# Editing an antibody against a Stappiaceae cytoplasmic protein

A tyrosine on a target loop sat at the meeting point of this antibody's chains, with heavy and light side chains both hydrogen-bonding to it. The target was a cytoplasmic protein from Stappiaceae, possibly a single domain of it, and the binder was an antibody Fv.

Target sequence: MNPDAVVAAHKLSTRQRQRYQNDTQVGCFYCEAVFLAKEIEEWCNEIGEREVTAMCPRCGIDSVISIQEVAELGVSGEEFPKLLKAMSRRWFRQ

Starting binder: VH: EVKLEESGGGLVQPGGSMKLSCAASGFTLPKKPMDWVRQSPEKGLEWVAEIFTEDRNYATNYAESVKGRFTISRDDSRSVVYLQMNNLKPEDTGIYYCTGRIHHYWGQGTTLTVSS VL: DIVLTQSPASLAVSLGQRATISCRASESLTMSYSHKLNWFQQKAGQPPKFLIYAAGNYRSGVPARFSGSGSGTDFSLIIHPVEEDDTAVYFCQQRLKKPRTFGGGTKLEIK

A model of the two together, with the target as the first chain:
Amino acid sequence: MNPDAVVAAHKLSTRQRQRYQNDTQVGCFYCEAVFLAKEIEEWCNEIGEREVTAMCPRCGIDSVISIQEVAELGVSGEEFPKLLKAMSRRWFRQ
Amino acid sequence: EVKLEESGGGLVQPGGSMKLSCAASGFTLPKKPMDWVRQSPEKGLEWVAEIFTEDRNYATNYAESVKGRFTISRDDSRSVVYLQMNNLKPEDTGIYYCTGRIHHYWGQGTTLTVSS
Amino acid sequence: DIVLTQSPASLAVSLGQRATISCRASESLTMSYSHKLNWFQQKAGQPPKFLIYAAGNYRSGVPARFSGSGSGTDFSLIIHPVEEDDTAVYFCQQRLKKPRTFGGGTKLEIK
């Protein structure tokens, strides 16, 4: 997995509410679950912005990224699970 | 409503064993990672162990202070999480909480006392 | 492990006044424009209760008088105005790295 993509994709895990549609395909890089954005039940605050960052509906961590957005970093849909695993190791030291 | 209820605590001598249970209701346990966190006057709140879901092959992680002595497990058909604690030490004394969704849900706790 | 240091260990605040509780981290908790810190409230005889995501404003179901501020390694929980029901111990927790760690707590009393 390209190490630059692992770092860059983390920036996509905040303030994503207005960028997501209900059918946006997303995944969590803490627990590595994949689901649709409509399954997101809770959005946490950031400084100066209310309810803008996605919380994973499985584990509750604010570590959600979308397949569509990481494609702009050169990560294919088939590579998405590998990206989640690499990010989980990089950011959560599993 | 999410409810977590721990049981199985009590008094045990150093070197002994104890098994804690956490009954969960009000959410889909098979799809949720679960944790144990303990609290003592001397060390405050300490994460103890976590267990992931079936699609993660029930992967587990442990705090260094309990690794090799404690085993977290789950029975999704009964909606229960367990903590088997072996070779208990006085420093394991505390209130043990079952938690979910990265400490958004907490049970009432069950007290473990490890003393001669 | 990330160490969280809270100060003061305890404080007494008059009803209706402002309480400020500090949490300092051994390394930055700010990543990708997000502050990976939580606050919890624990009343006597009860388990901790989640209070605030990140070092931002309140979440749904938490009174607006609770707010968070800070960035990097320095964070504060602010309670204004304090009420009788706010007597509790308050903990910070980091969610940046494993193991997730907690501060030692700050006891708030209402004079």

All structures and effects were computed, by comparing predicted interfaces, and none was measured. Each trial edited the template, meaning the best design so far. H: and L: mark the binder's heavy and light chains, numbered sequentially along each, and unprefixed residues belong to the target.

## Trial 1: H:Pro33Asn + H:Arg101Gly + L:Met31Leu + L:Lys98Ile

With these edits in place, predicted binding was about the same as the template's. H:Asn33 and L:Ile98 gained backbone hydrogen bonds to Arg58 and Phe92, respectively, while L:Leu31 kept methionine's packing on His10 and Trp91. However, H:Gly101 gave up a salt bridge to Glu42, and L:Ile98 a hydrogen bond to Tyr30. Gains and losses may have cancelled.

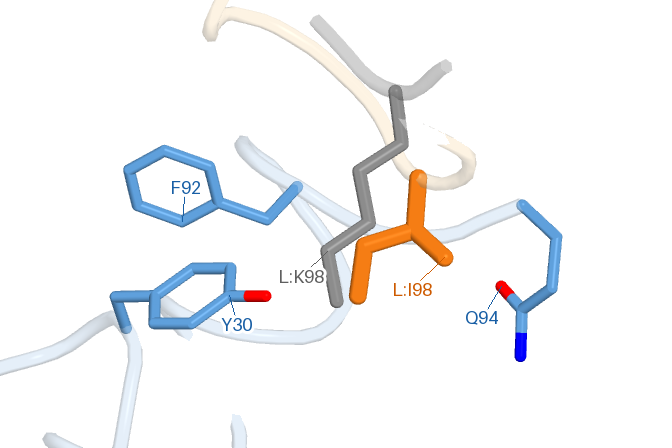
L:Lys98Ile beside Tyr30, Phe92 and Gln94, with the old side chain gray, the new one orange and target residues blue. The close-ups each come from a single predicted structure, whose polar contacts are dashed; the text goes by what most predictions agree on, which may be fewer bonds.

## Trial 2: L:Tyr53Met + L:Tyr58Lys

The prediction for this pair was weaker binding. Framework residue L:Tyr53 had hydrogen-bonded to Glu42 and lain against Cys44 and Met55, while L:Tyr58 in CDR-L2 had bonded to Asn45 and Arg50. The variant's pose was uncertain, but swapping broad rings for flexible chains plausibly cost packing.

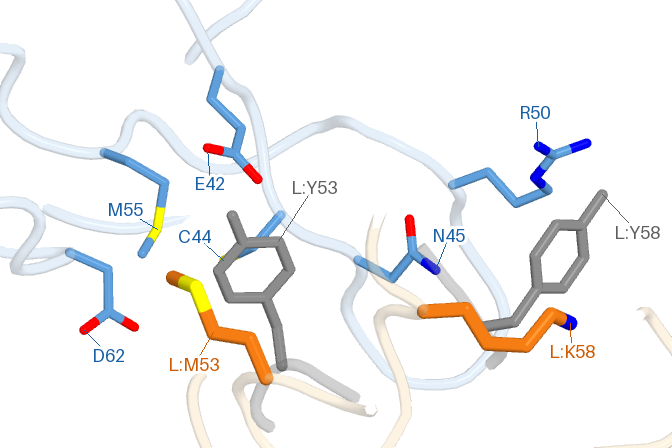
L:Tyr53Met + L:Tyr58Lys laid onto the template's pose, near Glu42, Cys44, Arg50 and Met55.

## Trial 3: H:Arg101Lys + L:Met31Leu + L:Ser32Arg + L:Lys98Ile

The short version for this set: no real change in predicted binding. In CDR-H3, H:Lys101 moved the salt bridge from Glu42 to Glu41. L:Arg32 still rested on His10 and Lys11, but lost serine's hydrogen bonds and brought positive charge near that lysine. L:Leu31 packed only on His10, and L:Ile98 only on Tyr30.

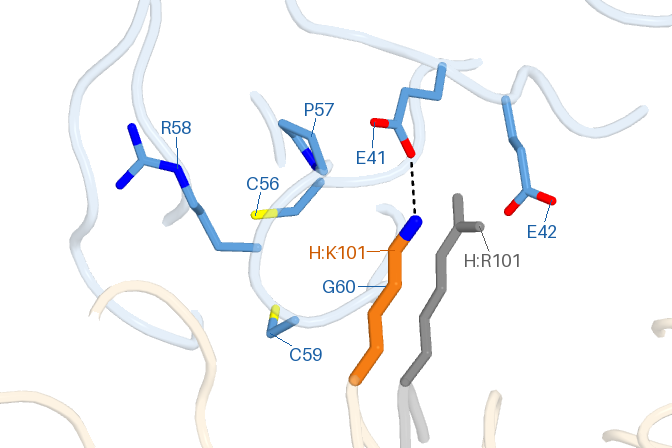
H:Arg101Lys with Glu41, Glu42 and the Cys56 to Gly60 stretch.

## Trial 4: H:Glu50Gly + L:Ser32Lys

These edits were predicted to impair binding severely. H:Glu50 in CDR-H2 had hydrogen-bonded to Tyr30, and L:Ser32 in CDR-L1 to His10 and Thr14. Glycine removed a polar side chain, and lysine may have repelled Lys11, though no reliable pose emerged to support either explanation.

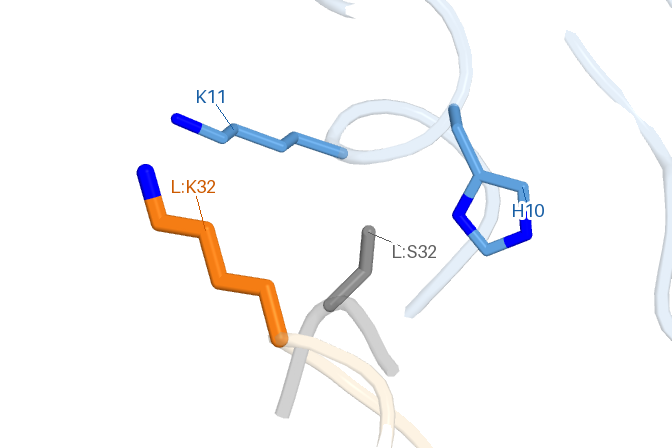
L:Ser32Lys laid onto the template's pose, beside His10 and Lys11.

## Trial 5: H:Lys32Gln + L:Ser32Thr

My read on this pair: a predicted loss in affinity. H:Lys32 in CDR-H1 had bonded to the Pro57 backbone and packed on Arg58. Glutamine is shorter and neutral, while threonine added a branch where serine had met His10. The model could not place the variant with confidence, leaving the cause open.

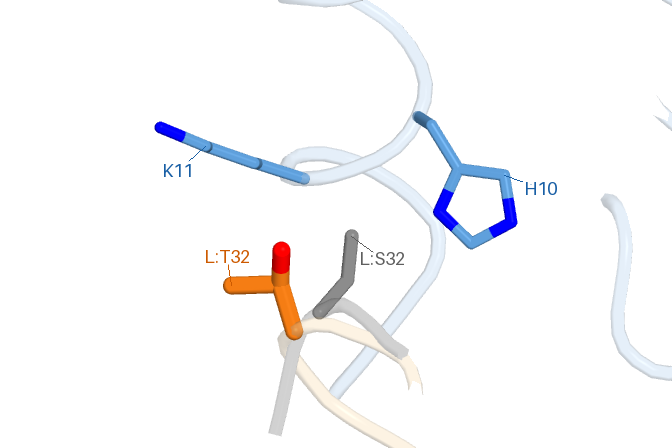
L:Ser32Thr superimposed on the template's pose, with His10 and Lys11.

## Trial 6: L:Ser32Ile + L:Arg59Tyr

With these substitutions, predicted binding was much weaker than the template's. Isoleucine lacks the hydroxyl that serine offered His10, and tyrosine cannot reproduce the salt bridge from L:Arg59 in CDR-L2 to Glu42. Either loss could have mattered, but the new pose was too uncertain to say.

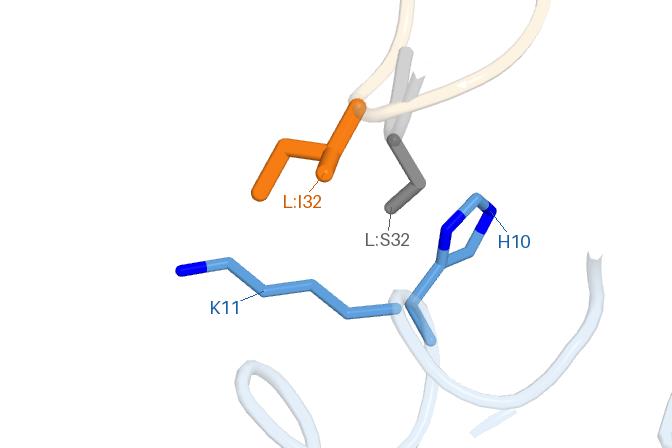
L:Ser32Ile placed on the template's pose, next to His10 and Lys11.

## Trial 7: L:Gly56Ala + L:Lys97Arg

Here the computed binding was essentially unchanged. The original residues had only grazed Ile47 and Trp91, and neither replacement held a steady contact. The hydrogen bond from H:Glu50 to Tyr30 also disappeared, suggesting that its loss alone did not explain trial 4.

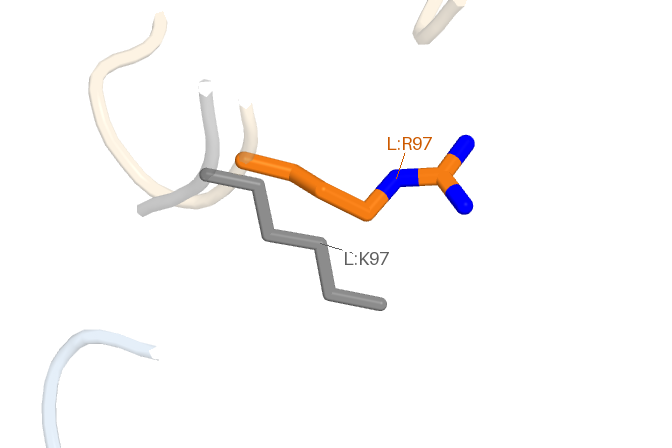
L:Lys97Arg with the old binder laid onto the new pose and no target residue close enough to draw.

## Trial 8: H:Arg101Lys + L:Tyr33Phe

In short, these edits left modelled binding about as it was. H:Lys101 kept the salt bridge to Glu42 and added packing on Gly60. L:Phe33 preserved the hydrogen bond to Arg15, which ran through the backbone and so needed no tyrosine hydroxyl.

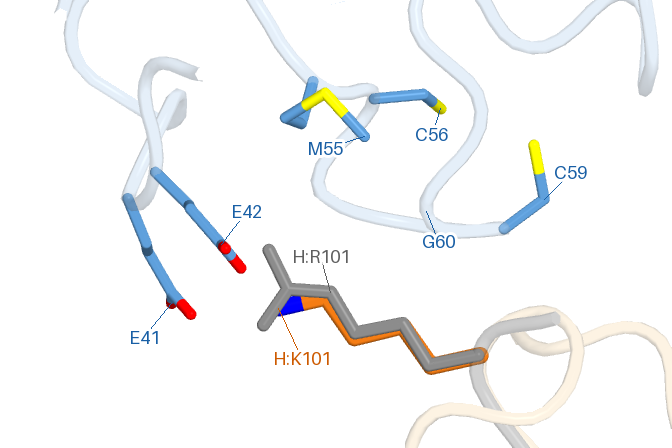
H:Arg101Lys near Glu41, Glu42, Cys59 and Gly60.

## Trial 9: H:Lys31Ile + H:Ile102Leu

This pair was predicted to weaken binding. Removing the positive charge of H:Lys31 near Arg58 might have been expected to help, while leucine reshaped a CDR-H3 side chain that had packed on Cys59 and Ile61. With no dependable pose, the contacts did not explain the result.

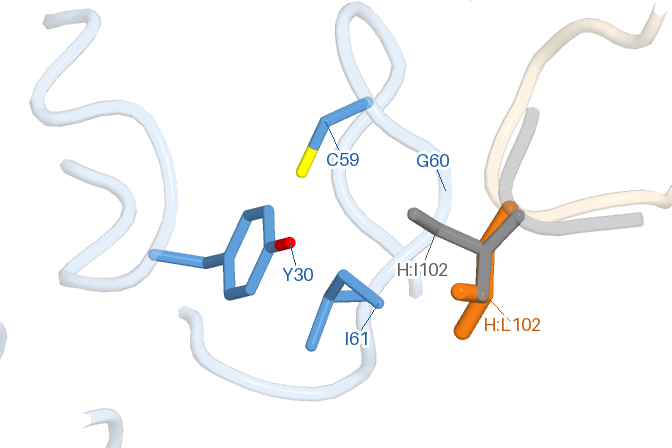
H:Ile102Leu among Tyr30, Cys59, Gly60 and Ile61.

## Trial 10: L:Ala54Leu + L:Lys98Ile

I read this pair as a large gain in predicted affinity, and it became the template. In CDR-L3, L:Ile98 traded lysine's hydrogen bond to Tyr30 for packing on both Tyr30 and Phe92, plus a backbone hydrogen bond to Phe92. Its neighbor L:Lys97 settled against Phe92 and Gln94, while L:Leu54 in CDR-L2 merely brushed Ile47.

A hydrophobic side chain suits two aromatic rings. Still, L:Lys98Ile had appeared in trials 1 and 3 without a net benefit, so the credit belongs to the pair.

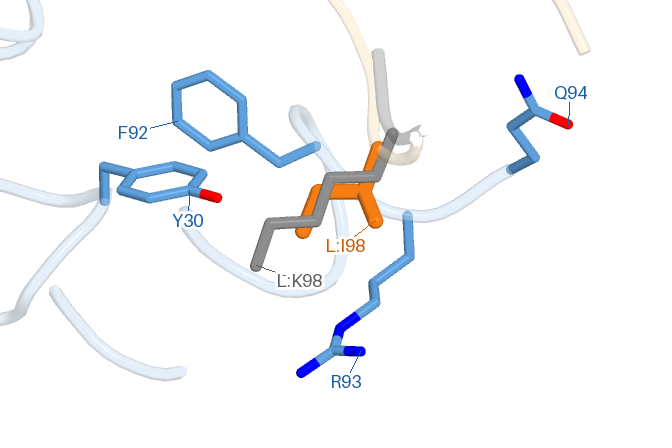
L:Lys98Ile with Tyr30, Phe92, Arg93 and Gln94.

## Trial 11: H:His104Gln + L:Tyr53Val

With these edits, modelled binding fell far below the new template's. Valine lost the tyrosine's packing on Cys44 and Met55, and glutamine lost histidine's faint contacts with Glu42 and Gly60. The salt bridge from H:Arg101 to Glu42 went too. As in trial 2, the ring at L:53 may have been hard to replace.

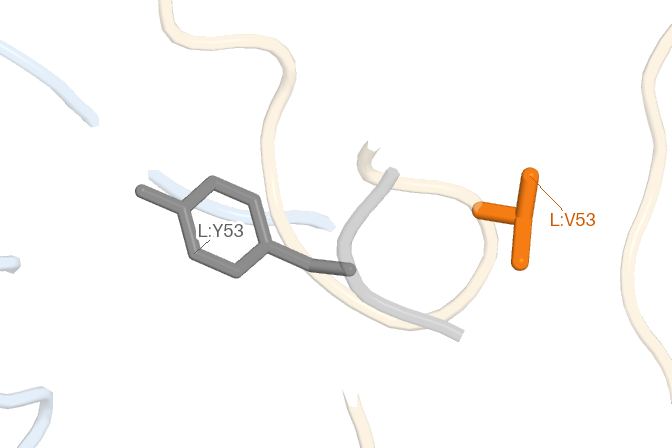
L:Tyr53Val with the old binder laid onto the new pose and no target residue within drawing range.

## Trial 12: L:Ser32Asp + L:Arg100Asp

The predicted verdict on two aspartates was much weaker binding. L:Asp32 kept a hydrogen bond to His10 and formed a salt bridge with Lys11. But L:Asp100 lost arginine's bond to Tyr30, and L:Ile98 lost its backbone bond to Phe92. Disruption of CDR-L3 may have outweighed the new charge pair.

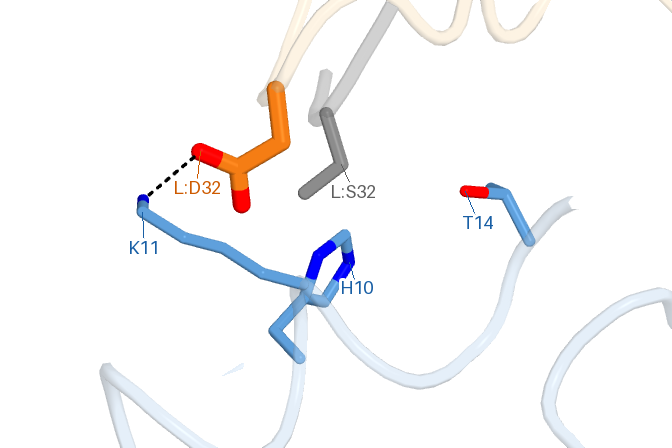
L:Ser32Asp beside His10, Lys11 and Thr14.

## Trial 13: L:Ser32Ile + L:Tyr33Phe

The upshot here was far worse computed binding. L:Ile32 only skimmed His10, and L:Phe33 packed on His10 and Thr14 instead of bonding to Arg15. L:Ile98 also lost its Tyr30 packing and Phe92 hydrogen bond. Phenylalanine had been tolerated in trial 8, making isoleucine the likelier problem, although the template had since changed.

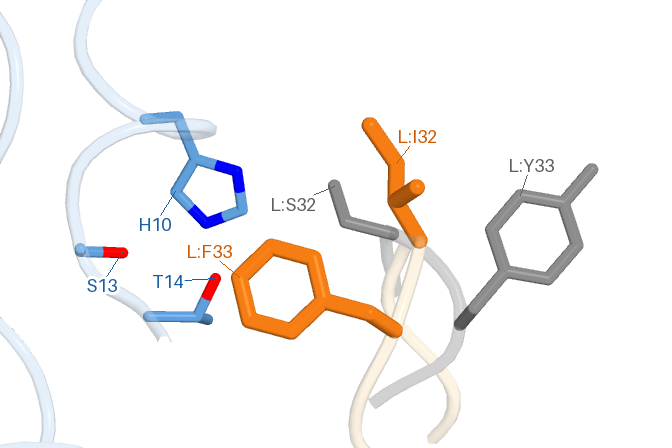
L:Ser32Ile + L:Tyr33Phe near His10, Ser13 and Thr14, with the old binder laid onto the new pose.

## Trial 14: L:His35Tyr + L:Ile98Gln

These edits were predicted to reduce binding. L:Tyr35 in CDR-L1 turned a glancing contact with Ile47 into packing. L:Gln98 hydrogen-bonded to Tyr30, as the original lysine had, but gave up isoleucine's packing and its backbone bond to Phe92. The aromatic patch seemed to prefer a nonpolar partner.

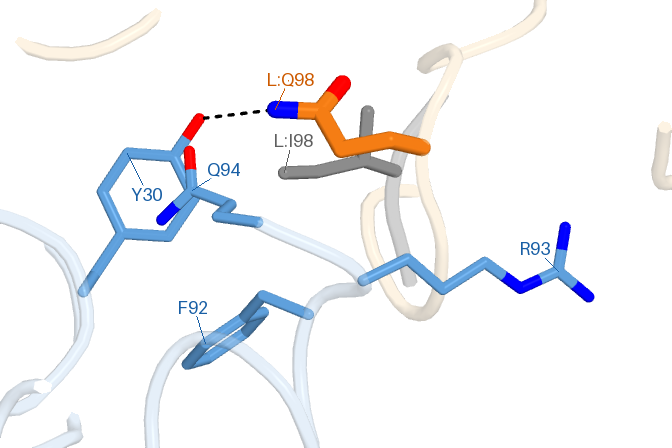
L:Ile98Gln with Tyr30, Phe92, Arg93 and Gln94.

## Trial 15: H:Ile102Val + L:Leu96Phe

My reading was a large loss in modelled affinity. H:Val102 kept Tyr30 and Ile61 but lost both packing and a backbone hydrogen bond with Cys59. L:Phe96, like leucine, hardly reached Trp91 or Phe92. The salt bridge from L:Arg59 to Glu42 also vanished, hinting at a wider shift.

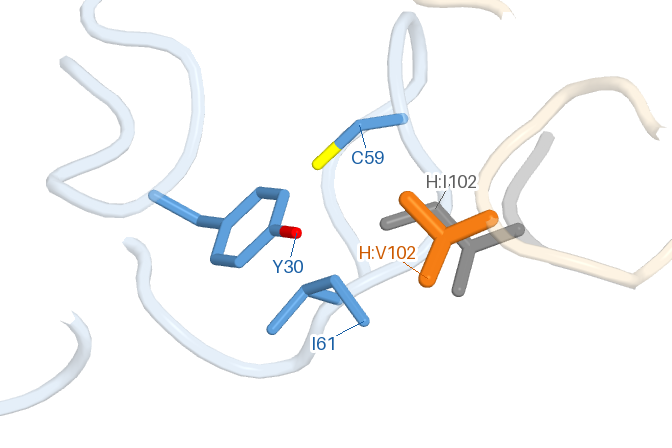
H:Ile102Val beside Tyr30, Cys59 and Ile61.

## Trial 16: H:Arg56Asn + H:Arg101Lys + H:Ile102Gly + L:Gly56His

With this set in place, predicted binding was much stronger, and it became the template. H:Asn56 surrendered a salt bridge to Glu32 but removed a positive charge near Lys85. Neighboring H:Asp55 gained a salt bridge to Arg58, and H:Lys101 paired with Glu41. L:His56 stayed at the fringe, near Asn45.

H:Gly102 shed all of isoleucine's packing yet kept the backbone bond to Cys59 that valine had lost. Backbone fit may have mattered more than bulk there, though no edit was isolated.

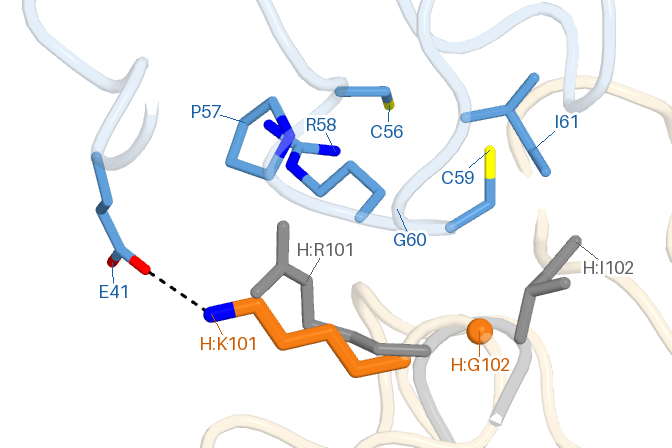
H:Arg101Lys + H:Ile102Gly with Glu41 and the Cys56 to Ile61 stretch.

## Trial 17: H:Lys32Tyr + L:Ser32Arg

The call for this pair was improved predicted binding, and both edits joined the template. H:Tyr32 kept the packing on Arg58, offering a ring suited to arginine in place of a like charge. Serine at L:32 had drifted to the edge of His10, whereas arginine hydrogen-bonded to it and packed on Lys11. That reach may have helped here, though trial 3 had shown no such bond.

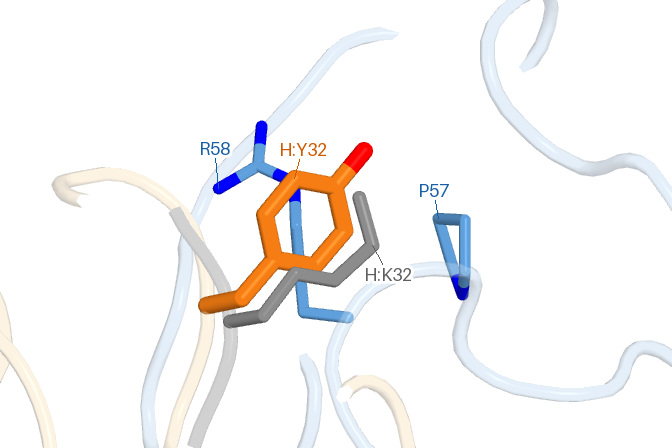
H:Lys32Tyr beside Pro57 and Arg58.

## Trial 18: H:Tyr32Phe + H:Phe52Lys + H:Gly102Asp + L:Leu96Lys

In brief, this set was predicted to bind far worse. H:Phe32 dropped a hydroxyl near Arg58, and H:Lys52 replaced a ring that had packed on Tyr30 and Cys31. H:Asp102 and L:Lys96 added charges near Cys59 and Trp91, respectively. Charges may have suited these nonpolar surroundings poorly, but the pose was unreliable.

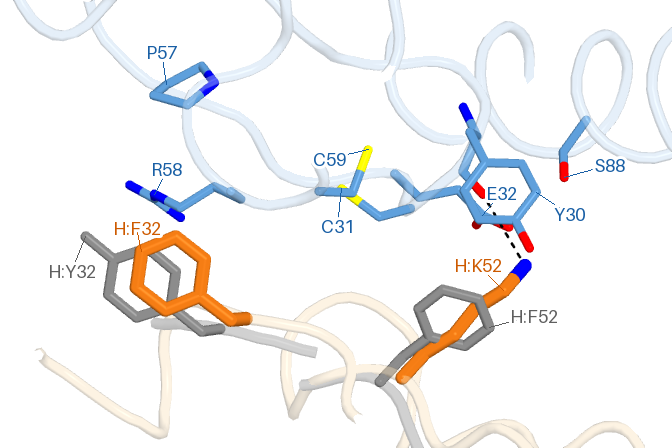
H:Phe52Lys + H:Tyr32Phe near Tyr30, Cys31, Glu32 and Arg58.

## The final design

The best design came from trial 17, with a confidently modelled interface and far better predicted binding than the start. It carried H:Lys32Tyr + H:Arg56Asn + H:Arg101Lys + H:Ile102Gly + L:Ser32Arg + L:Ala54Leu + L:Gly56His + L:Lys98Ile.

Final binder: VH: EVKLEESGGGLVQPGGSMKLSCAASGFTLPKYPMDWVRQSPEKGLEWVAEIFTEDNNYATNYAESVKGRFTISRDDSRSVVYLQMNNLKPEDTGIYYCTGKGHHYWGQGTTLTVSS VL: DIVLTQSPASLAVSLGQRATISCRASESLTMRYSHKLNWFQQKAGQPPKFLIYLAHNYRSGVPARFSGSGSGTDFSLIIHPVEEDDTAVYFCQQRLKIPRTFGGGTKLEIK

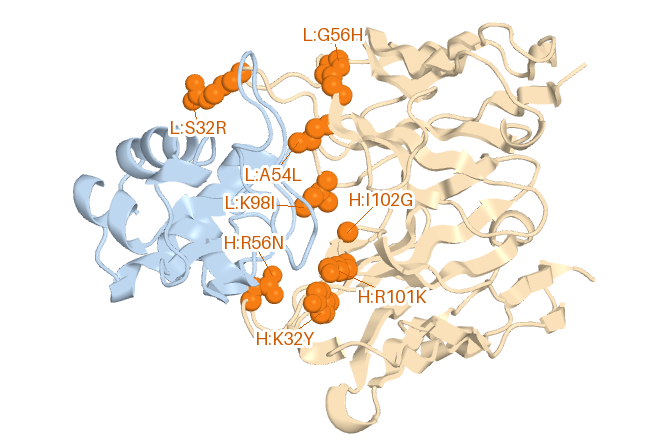
The final complex, target pale blue and binder pale orange, with side chains that differ from the start as orange spheres.

## What this target wants

Since edits always came in groups, preferences at single positions remain inferences. The predictions favored surrounding Tyr30 with packing from an aromatic H:52 and a hydrophobic L:98, which also reached Phe92, plus hydrogen bonds from H:Glu50 and L:Arg100. They favored covering Cys44 and Met55 with L:Tyr53 and L:Leu54, both of which packed there in the final model.

The target's acidic residues suited positive partners: H:Lys101 for Glu41, L:Arg59 for Glu42 and L:Lys36 for Asp62. Arg58 accommodated tyrosine at H:32, glycine at H:102 fitted beside Cys59, and His10 took a hydrogen bond from serine or arginine at L:32.

The predictions argued against designs that removed the ring at L:53, put isoleucine at L:32, reversed the charge at L:100 or crowded new charges onto nonpolar patches. Above all, they favored preserving CDR-L3's hold on Phe92, which loosened in several of the poorer variants.